# Side-chain replacements in a nanobody against a Bacillota S1 motif protein

## Sequences and site

Target, an S1 motif domain-containing protein from Bacillota: MRERKRVSPRERDLKKQLFEKERPALNVKRGDLLKGRIYNVTDEGAFVFTEENHVGYIHPLEQDGPLKKGMVVEARVTFVRADGRVNLSLRPLKETARVVDAEKIVEYMKKRNGSMPFNDSTPPEVIKEKFGISKAAFKRALGKLFREGLIEDREGWITLK

Starting nanobody (VHH): QVQLQESGGGLVQPGGSLRLSCAASGSTSGIKYMGWYRQAPGKQREQVATINSGGVAAYADSVKGRFTISRDNAKNTVYLQMNSLKPEDTAVYYCNATRFLSELTSIQSWGQGTQVTVSS

A model of the two together, with the target as the first chain:
């Protein structure tokens, strides 16, 4: 019998009970590896409930391949938030991430005729909105692209050579 | 808005005890965590202990076994029993209430702080 799929009241109750077990990450530090299960995936990223009962967040640009609800992951803590939740990454270490971030910036510019109005002066929130990475990661990726001679700054516009 | 009022701070010798209280008033429904943070001079504020609405507590490693957090839901009040106090515990202690608007966004409410000084 075909019917509309619905989230059952029982499923919502189980999710609520999971979050009643949540503990803030008081003793977790950047670089720690946490194992957990993905309980939600949205356009904003993937959300993990760890074995330590912490809620973790993996931004799409910190993922390594597609993620689905139910997957078990082991992820590196990139930031412990003031609210006791953690930001996590499945990406390789920072040097590899710089290469991947640089490639994403180049692809963005290619879709816009080789330029963009974003640079070192761009506010962090704009960088996160457009590229899904921190301003620090953006600056490191731009630095790589400049050092390699792949981009130039033309009066605040960053342009592919 | 949630208003938080701390009390119970003071001067105490090493090895002594203090009990901090924090009463919450205003729009208290939806609070996920209540707890204590502390800030020593020249240092960043750090979490000390938290308790959720179901009574599940968590502690920073530096205070485990010495501090106990508890909650009286009828009074919307949390307590921090601090035993075996050390000079390193000297700080302004802030009560905090945390509410989540989404999995990415929180609102934290803060008290004005109460001074705890552990000195010989």

The site comprised a helix-and-loop stretch from target F19 to N27, a strand face bearing Y39, F47 and Y57, and the turn from R81 to R85. The binder's CDR1 and CDR2 lay along the first region, and CDR3 covered the other two. Residues are numbered sequentially along each chain, without an antibody numbering scheme.

All structures and effects described here came from computational prediction, and binding was never measured. Each variant was built from, and compared with, the current lead, initially the starting nanobody.

## CDR3 and the strand face

Combining L104->Y and S106->Y in the binder's CDR3 was predicted to weaken binding greatly. L104 had rested against target E44, F47 and Y57, and S106 had hydrogen-bonded to target D83. The variant could not be placed reliably. Two bulky rings may have crowded the loop, but their effects could not be separated.

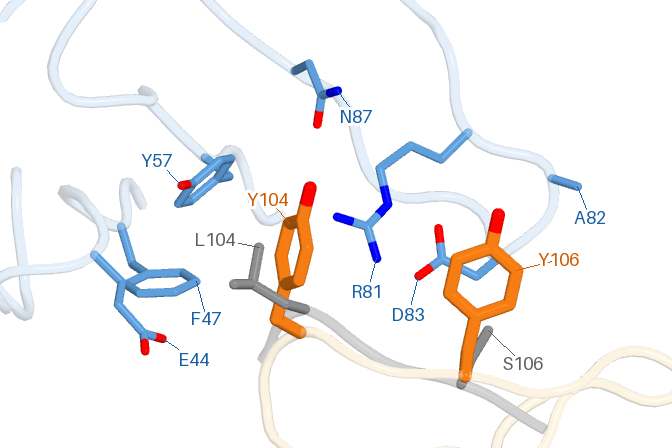
L104->Y and S106->Y near target F47, Y57 and D83, with old side chains in gray, new ones in orange and target residues in blue. In every panel, a dashed line is a polar contact in that particular model; a bond that most other predictions lack is treated as absent in the text.

The pair Y59->L (CDR2) and E103->W (CDR3) was predicted to impair binding. Binder position 59 kept its backbone hydrogen bond to target N27. W103 lay against target F19, F47 and R85 but lacked the glutamate's hydrogen bonds to Y39, N40 and R85, suggesting that nonpolar surface was a poor substitute for them.

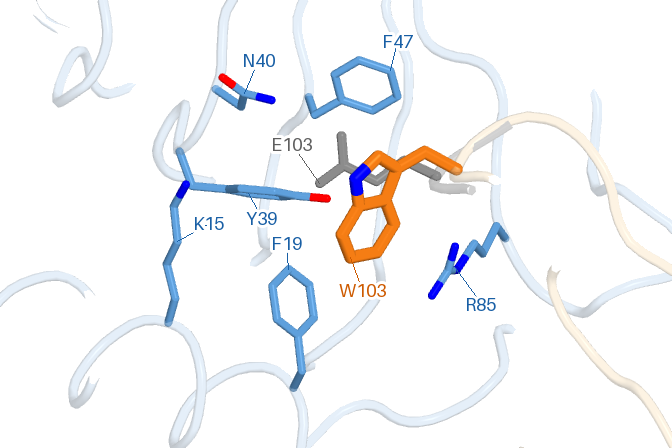
E103->W with target F19, Y39, N40, F47 and R85.

## CDR1 and the loop around E22

K32->D in CDR1 was predicted to strengthen binding. The lysine had formed a salt bridge with target E22 and a hydrogen bond to the F19 backbone, whereas the aspartate made no stable contact, so local contacts did not explain the gain. CDR3's contacts also shifted. Binder S102 took over a backbone bond to target R85 from E103, which in turn took over L104's bond to target R81 and gained contact with F19. This variant became the current lead.

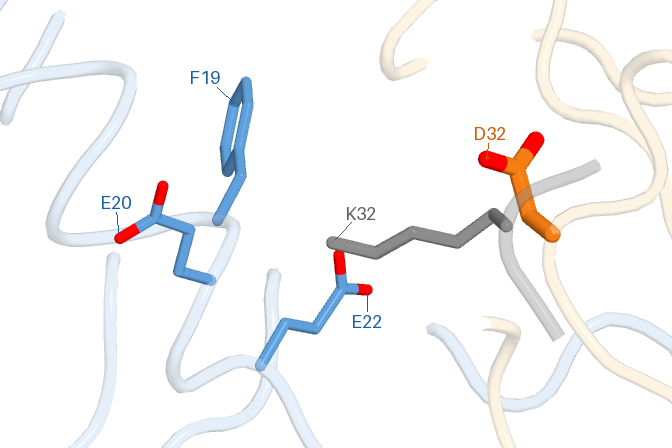
K32->D beside target F19, E20 and E22.

## The D83 and R85 turn, with CDR1 and CDR2

A large loss of binding was predicted for F100->S in CDR3. The phenylalanine had lain against target D83 and R85, while the serine only grazed R85. A flat ring can cover an arginine's long side chain and interact with its positive charge, which a small hydroxyl group probably could not match.

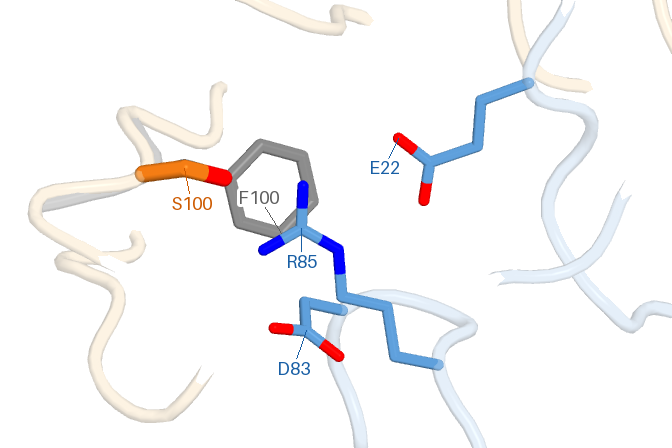
F100->S with target E22, D83 and R85.

Y59->V together with S106->G was predicted to weaken binding sharply. Binder V59 preserved the backbone bond to target N27, but G106 lost the serine's hydrogen bond to target D83 and most of its contact there. That loss, perhaps with added loop flexibility, was the likelier cause.

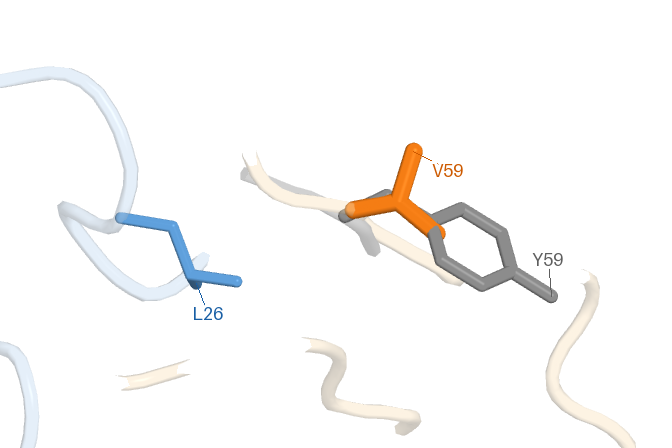
Y59->V beside target L26.

The variant carrying A58->N (CDR2) and F100->I was predicted to impair binding severely. Binder A58 had fitted against target P24, and F100 against D83 and R85. No dependable binding geometry emerged, so either the larger polar group by the proline or the missing ring could have been responsible.

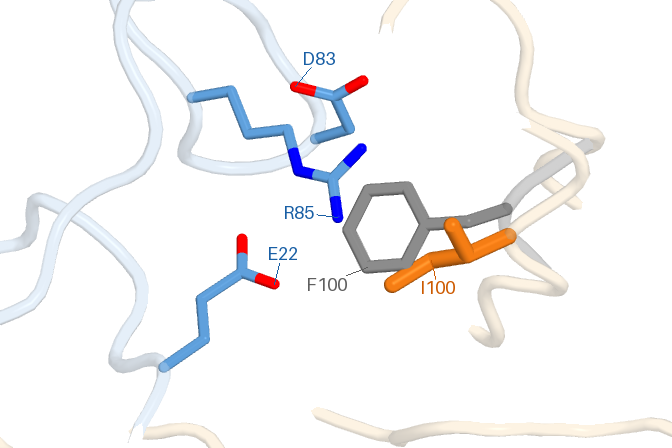
F100->I, overlaid on the earlier design's pose, with target E22, D83 and R85.

With F100->D and S106->R, the prediction was for much weaker binding. Both original binder residues had contacted target D83, and the variant's placement was uncertain. Although the new charges might appear to complement target R85 and D83, an aspartate at 100 would also sit near the acidic D83.

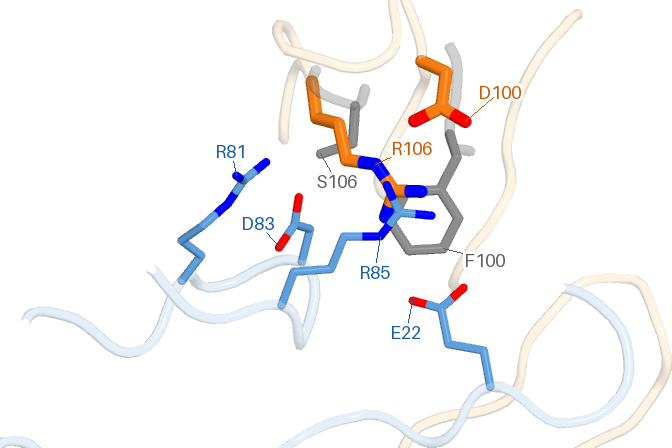
F100->D and S106->R with target E22, R81, D83 and R85.

Y33->F (CDR1) combined with F100->S was predicted to weaken binding substantially. Binder F33 gave up the tyrosine's hydrogen bond to the target E22 backbone but lay against E22 and P24. S100 hydrogen-bonded to target R85, while binder Q108 lost its bond to A82. Since F100->S alone had fared similarly, the result said little about F33.

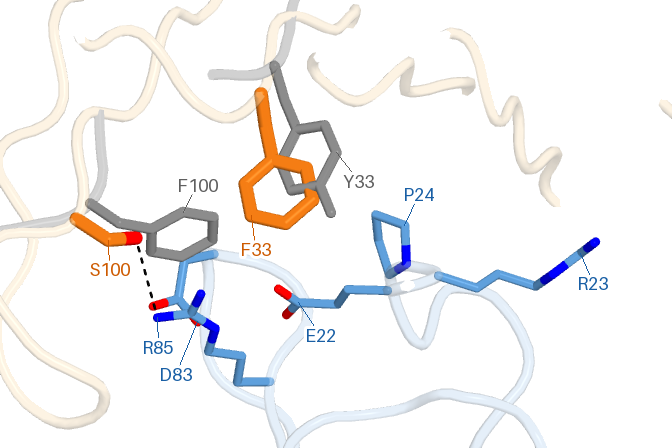
Y33->F and F100->S with target E22, P24, D83 and R85.

Two CDR3 replacements, F100->L and Q108->L, were predicted to impair binding greatly. They removed the ring over target D83 and R85 and the amide that had hydrogen-bonded to the A82 backbone, and no reliable pose was obtained. Hydrophobicity alone appeared insufficient for this pair of positions.

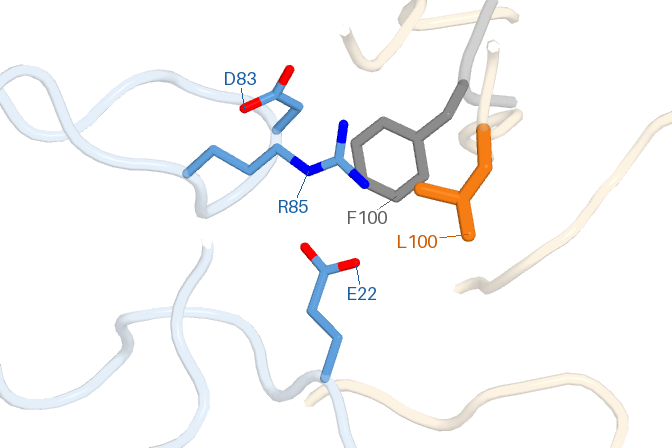
F100->L, overlaid on the earlier design's pose, with target E22, D83 and R85.

## Residues facing P24, N27 and D83

Y33->F with S53->T (CDR2) was predicted to improve binding. Binder F33 again traded its hydrogen bond for nonpolar contact with target E22 while staying against P24. Neither residue at 53 touched the target consistently. Nearby, binder V56 gained contact with target K21 and A57 formed a backbone bond to R23, although D61 lost some contact with N27. CDR2 may have settled closer to the target loop. Neither replacement could be credited alone, and both entered the current lead.

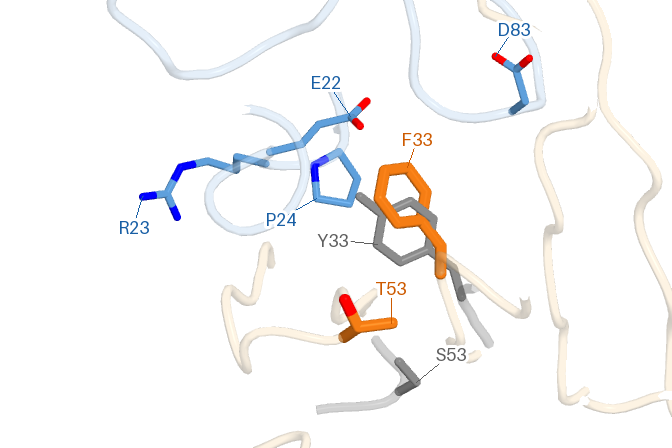
Y33->F and S53->T with target E22, R23, P24 and D83.

Stronger binding was predicted for Y59->V with T98->V (CDR3). The backbone bond from binder position 59 to target N27 persisted. T98 had only brushed target D83, whereas valine, similar in shape but nonpolar, packed against it. Binder F33 also reached target G84, though Q108 lost its hydrogen bond to A82. Closer packing at the turn was a plausible explanation, and both replacements were carried forward. The result also pointed to S106->G as the source of the earlier loss with Y59->V.

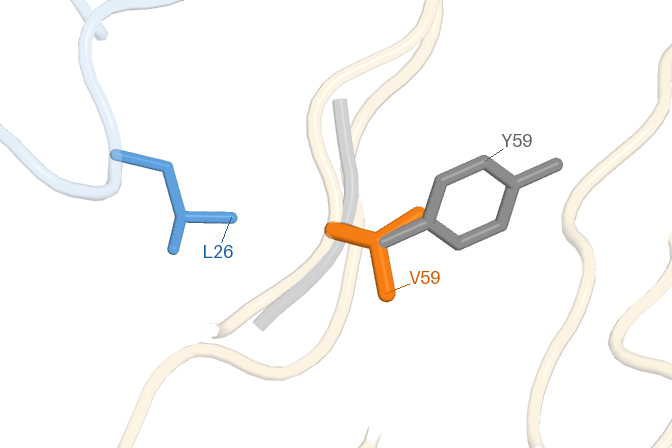
Y59->V next to target L26.

## The CDR2 and CDR3 contact surfaces

V56->E (CDR2) and L104->V together were predicted to weaken binding markedly. Binder E56 formed a salt bridge with target R23 in place of the valine's packing on K21 and R23, and the shorter V104 touched F47 and Y57 but no longer E44. Binder F33, A57 and A58 lost contacts with target G84, R23 and P24, respectively. The new charge pair apparently did not offset a looser fit.

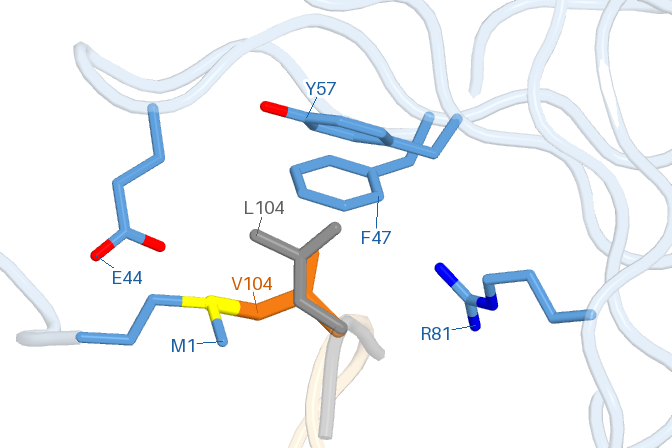
L104->V with target E44, F47, Y57 and R81.

F100->W plus S106->P was predicted to impair binding heavily. Binder W100 still covered target D83 and R85, but P106 touched D83 without hydrogen-bonding to it. Binder E103 lost its contacts with target F19 and R81, and Q108 left A82. The larger ring, the rigid proline or both may have distorted CDR3.

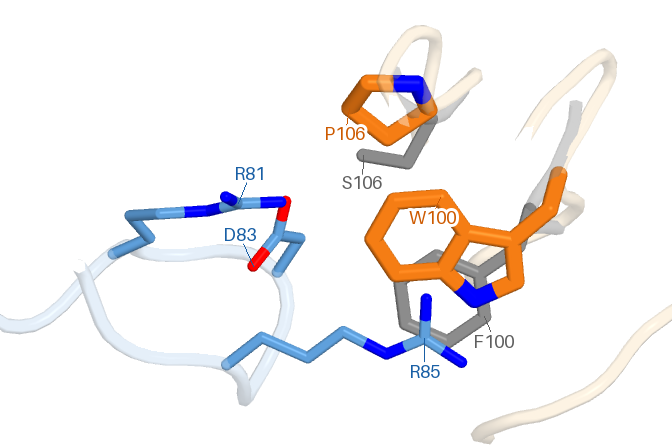
F100->W and S106->P with target R81, D83 and R85.

The combination of T50->I (CDR2) and Q108->R was predicted to weaken binding. Binder I50 added target L26 to the threonine's contact with P24, but binder A58 lost its own contact with that proline, possibly through crowding. R108 lay against target A82 as the glutamine had, with no new salt bridge.

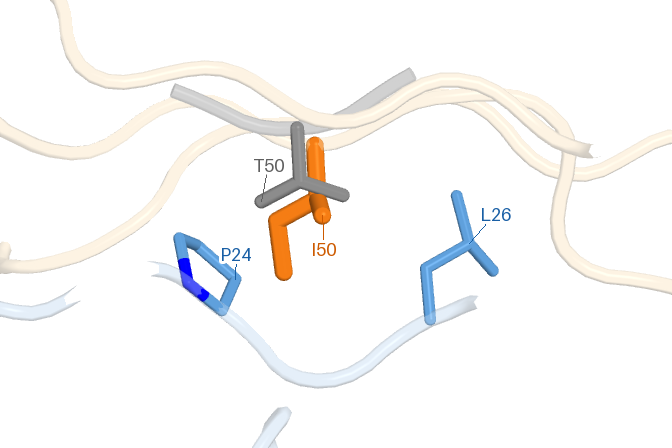
T50->I with target P24 and L26.

For F100->K and S102->Y in CDR3, a severe impairment of binding was predicted. Binder F100 had covered target D83 and R85, and S102 had only lightly touched R85. The variant had no trustworthy pose, so repulsion between the lysine and R85, or crowding by the tyrosine, remained conjecture.

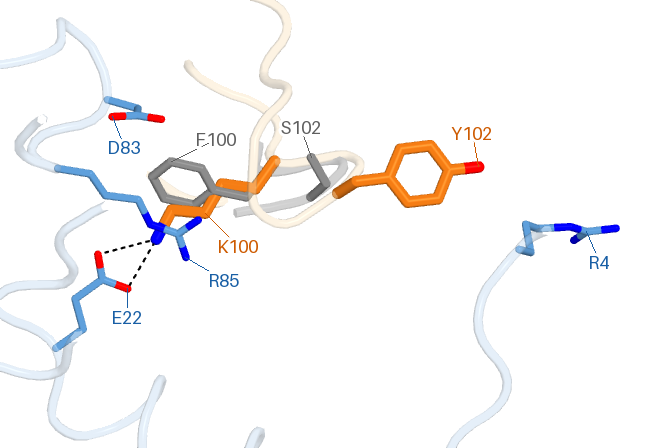
F100->K and S102->Y with target R4, E22, D83 and R85.

V56->I paired with L104->Y was predicted to weaken binding greatly. Binder I56 kept target K21 but lost R23, and Y104 kept F47 but lost E44 and Y57. Binder E103 gained a hydrogen bond to target N40, but F33, N52 and A58 lost contacts with target G84, E20 and P24. The larger side chains seemed to fit less closely.

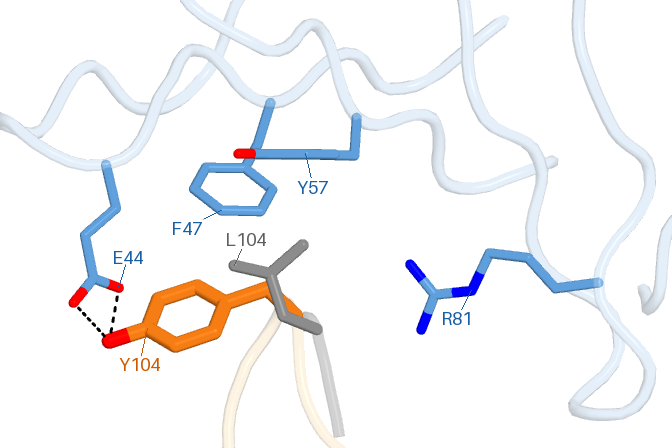
L104->Y with target E44, F47, Y57 and R81.

I51->L with G54->Y, both in CDR2, was predicted to impair binding sharply. Binder L51 lost the isoleucine's faint contact with target P24, while Y54 packed against E20, which the glycine had only skimmed. Binder F33 lost target G84, and A57 lost its bond to R23. Replacing glycine may have strained the CDR2 turn, although this was not tested alone.

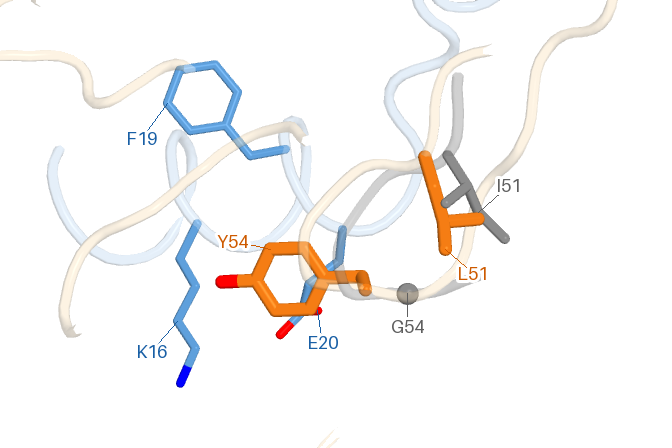
I51->L and G54->Y with target K16, F19 and E20.

## The resulting design

The best design carried K32->D, Y33->F, S53->T, Y59->V and T98->V. It was predicted to bind much more strongly than the starting nanobody, and its interface was modelled with confidence.

Final sequence: QVQLQESGGGLVQPGGSLRLSCAASGSTSGIDFMGWYRQAPGKQREQVATINTGGVAAVADSVKGRFTISRDNAKNTVYLQMNSLKPEDTAVYYCNAVRFLSELTSIQSWGQGTQVTVSS

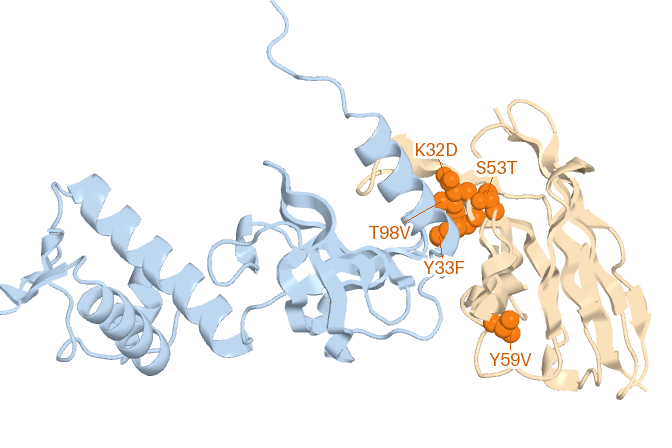
The final complex, with the target in pale blue, the binder in pale orange and side chains that differ from the start as orange spheres.

## What the target favors in a binder

At the target's D83 and R85 turn, the predictions favored phenylalanine at binder position 100, a small hydrogen-bond donor (serine) at 106 and a compact nonpolar residue (valine) at 98. Every variant that altered F100 fared much worse, although only serine was tested alone. On the strand face they favored leucine at 104, spanning target E44, F47 and Y57, and glutamate at 103, which in the final model formed a salt bridge with target K15 and lay against F19, Y39 and F47.

Along target E20 to N27, the preferred binder had phenylalanine at 33 and the modestly sized T50, V56 and A58, supported by hydrogen bonds from N52, A57, V59 and D61. Position 59 bonded through its backbone and did not need a ring. Aspartate was preferred to lysine at 32, despite the lost salt bridge.

Mostly on the evidence of paired replacements, the predictions argued against bulky residues at binder positions 54, 103, 104 and 106, against losing the hydroxyl at 106, and against trading close packing for a charge pair at 56 or 100.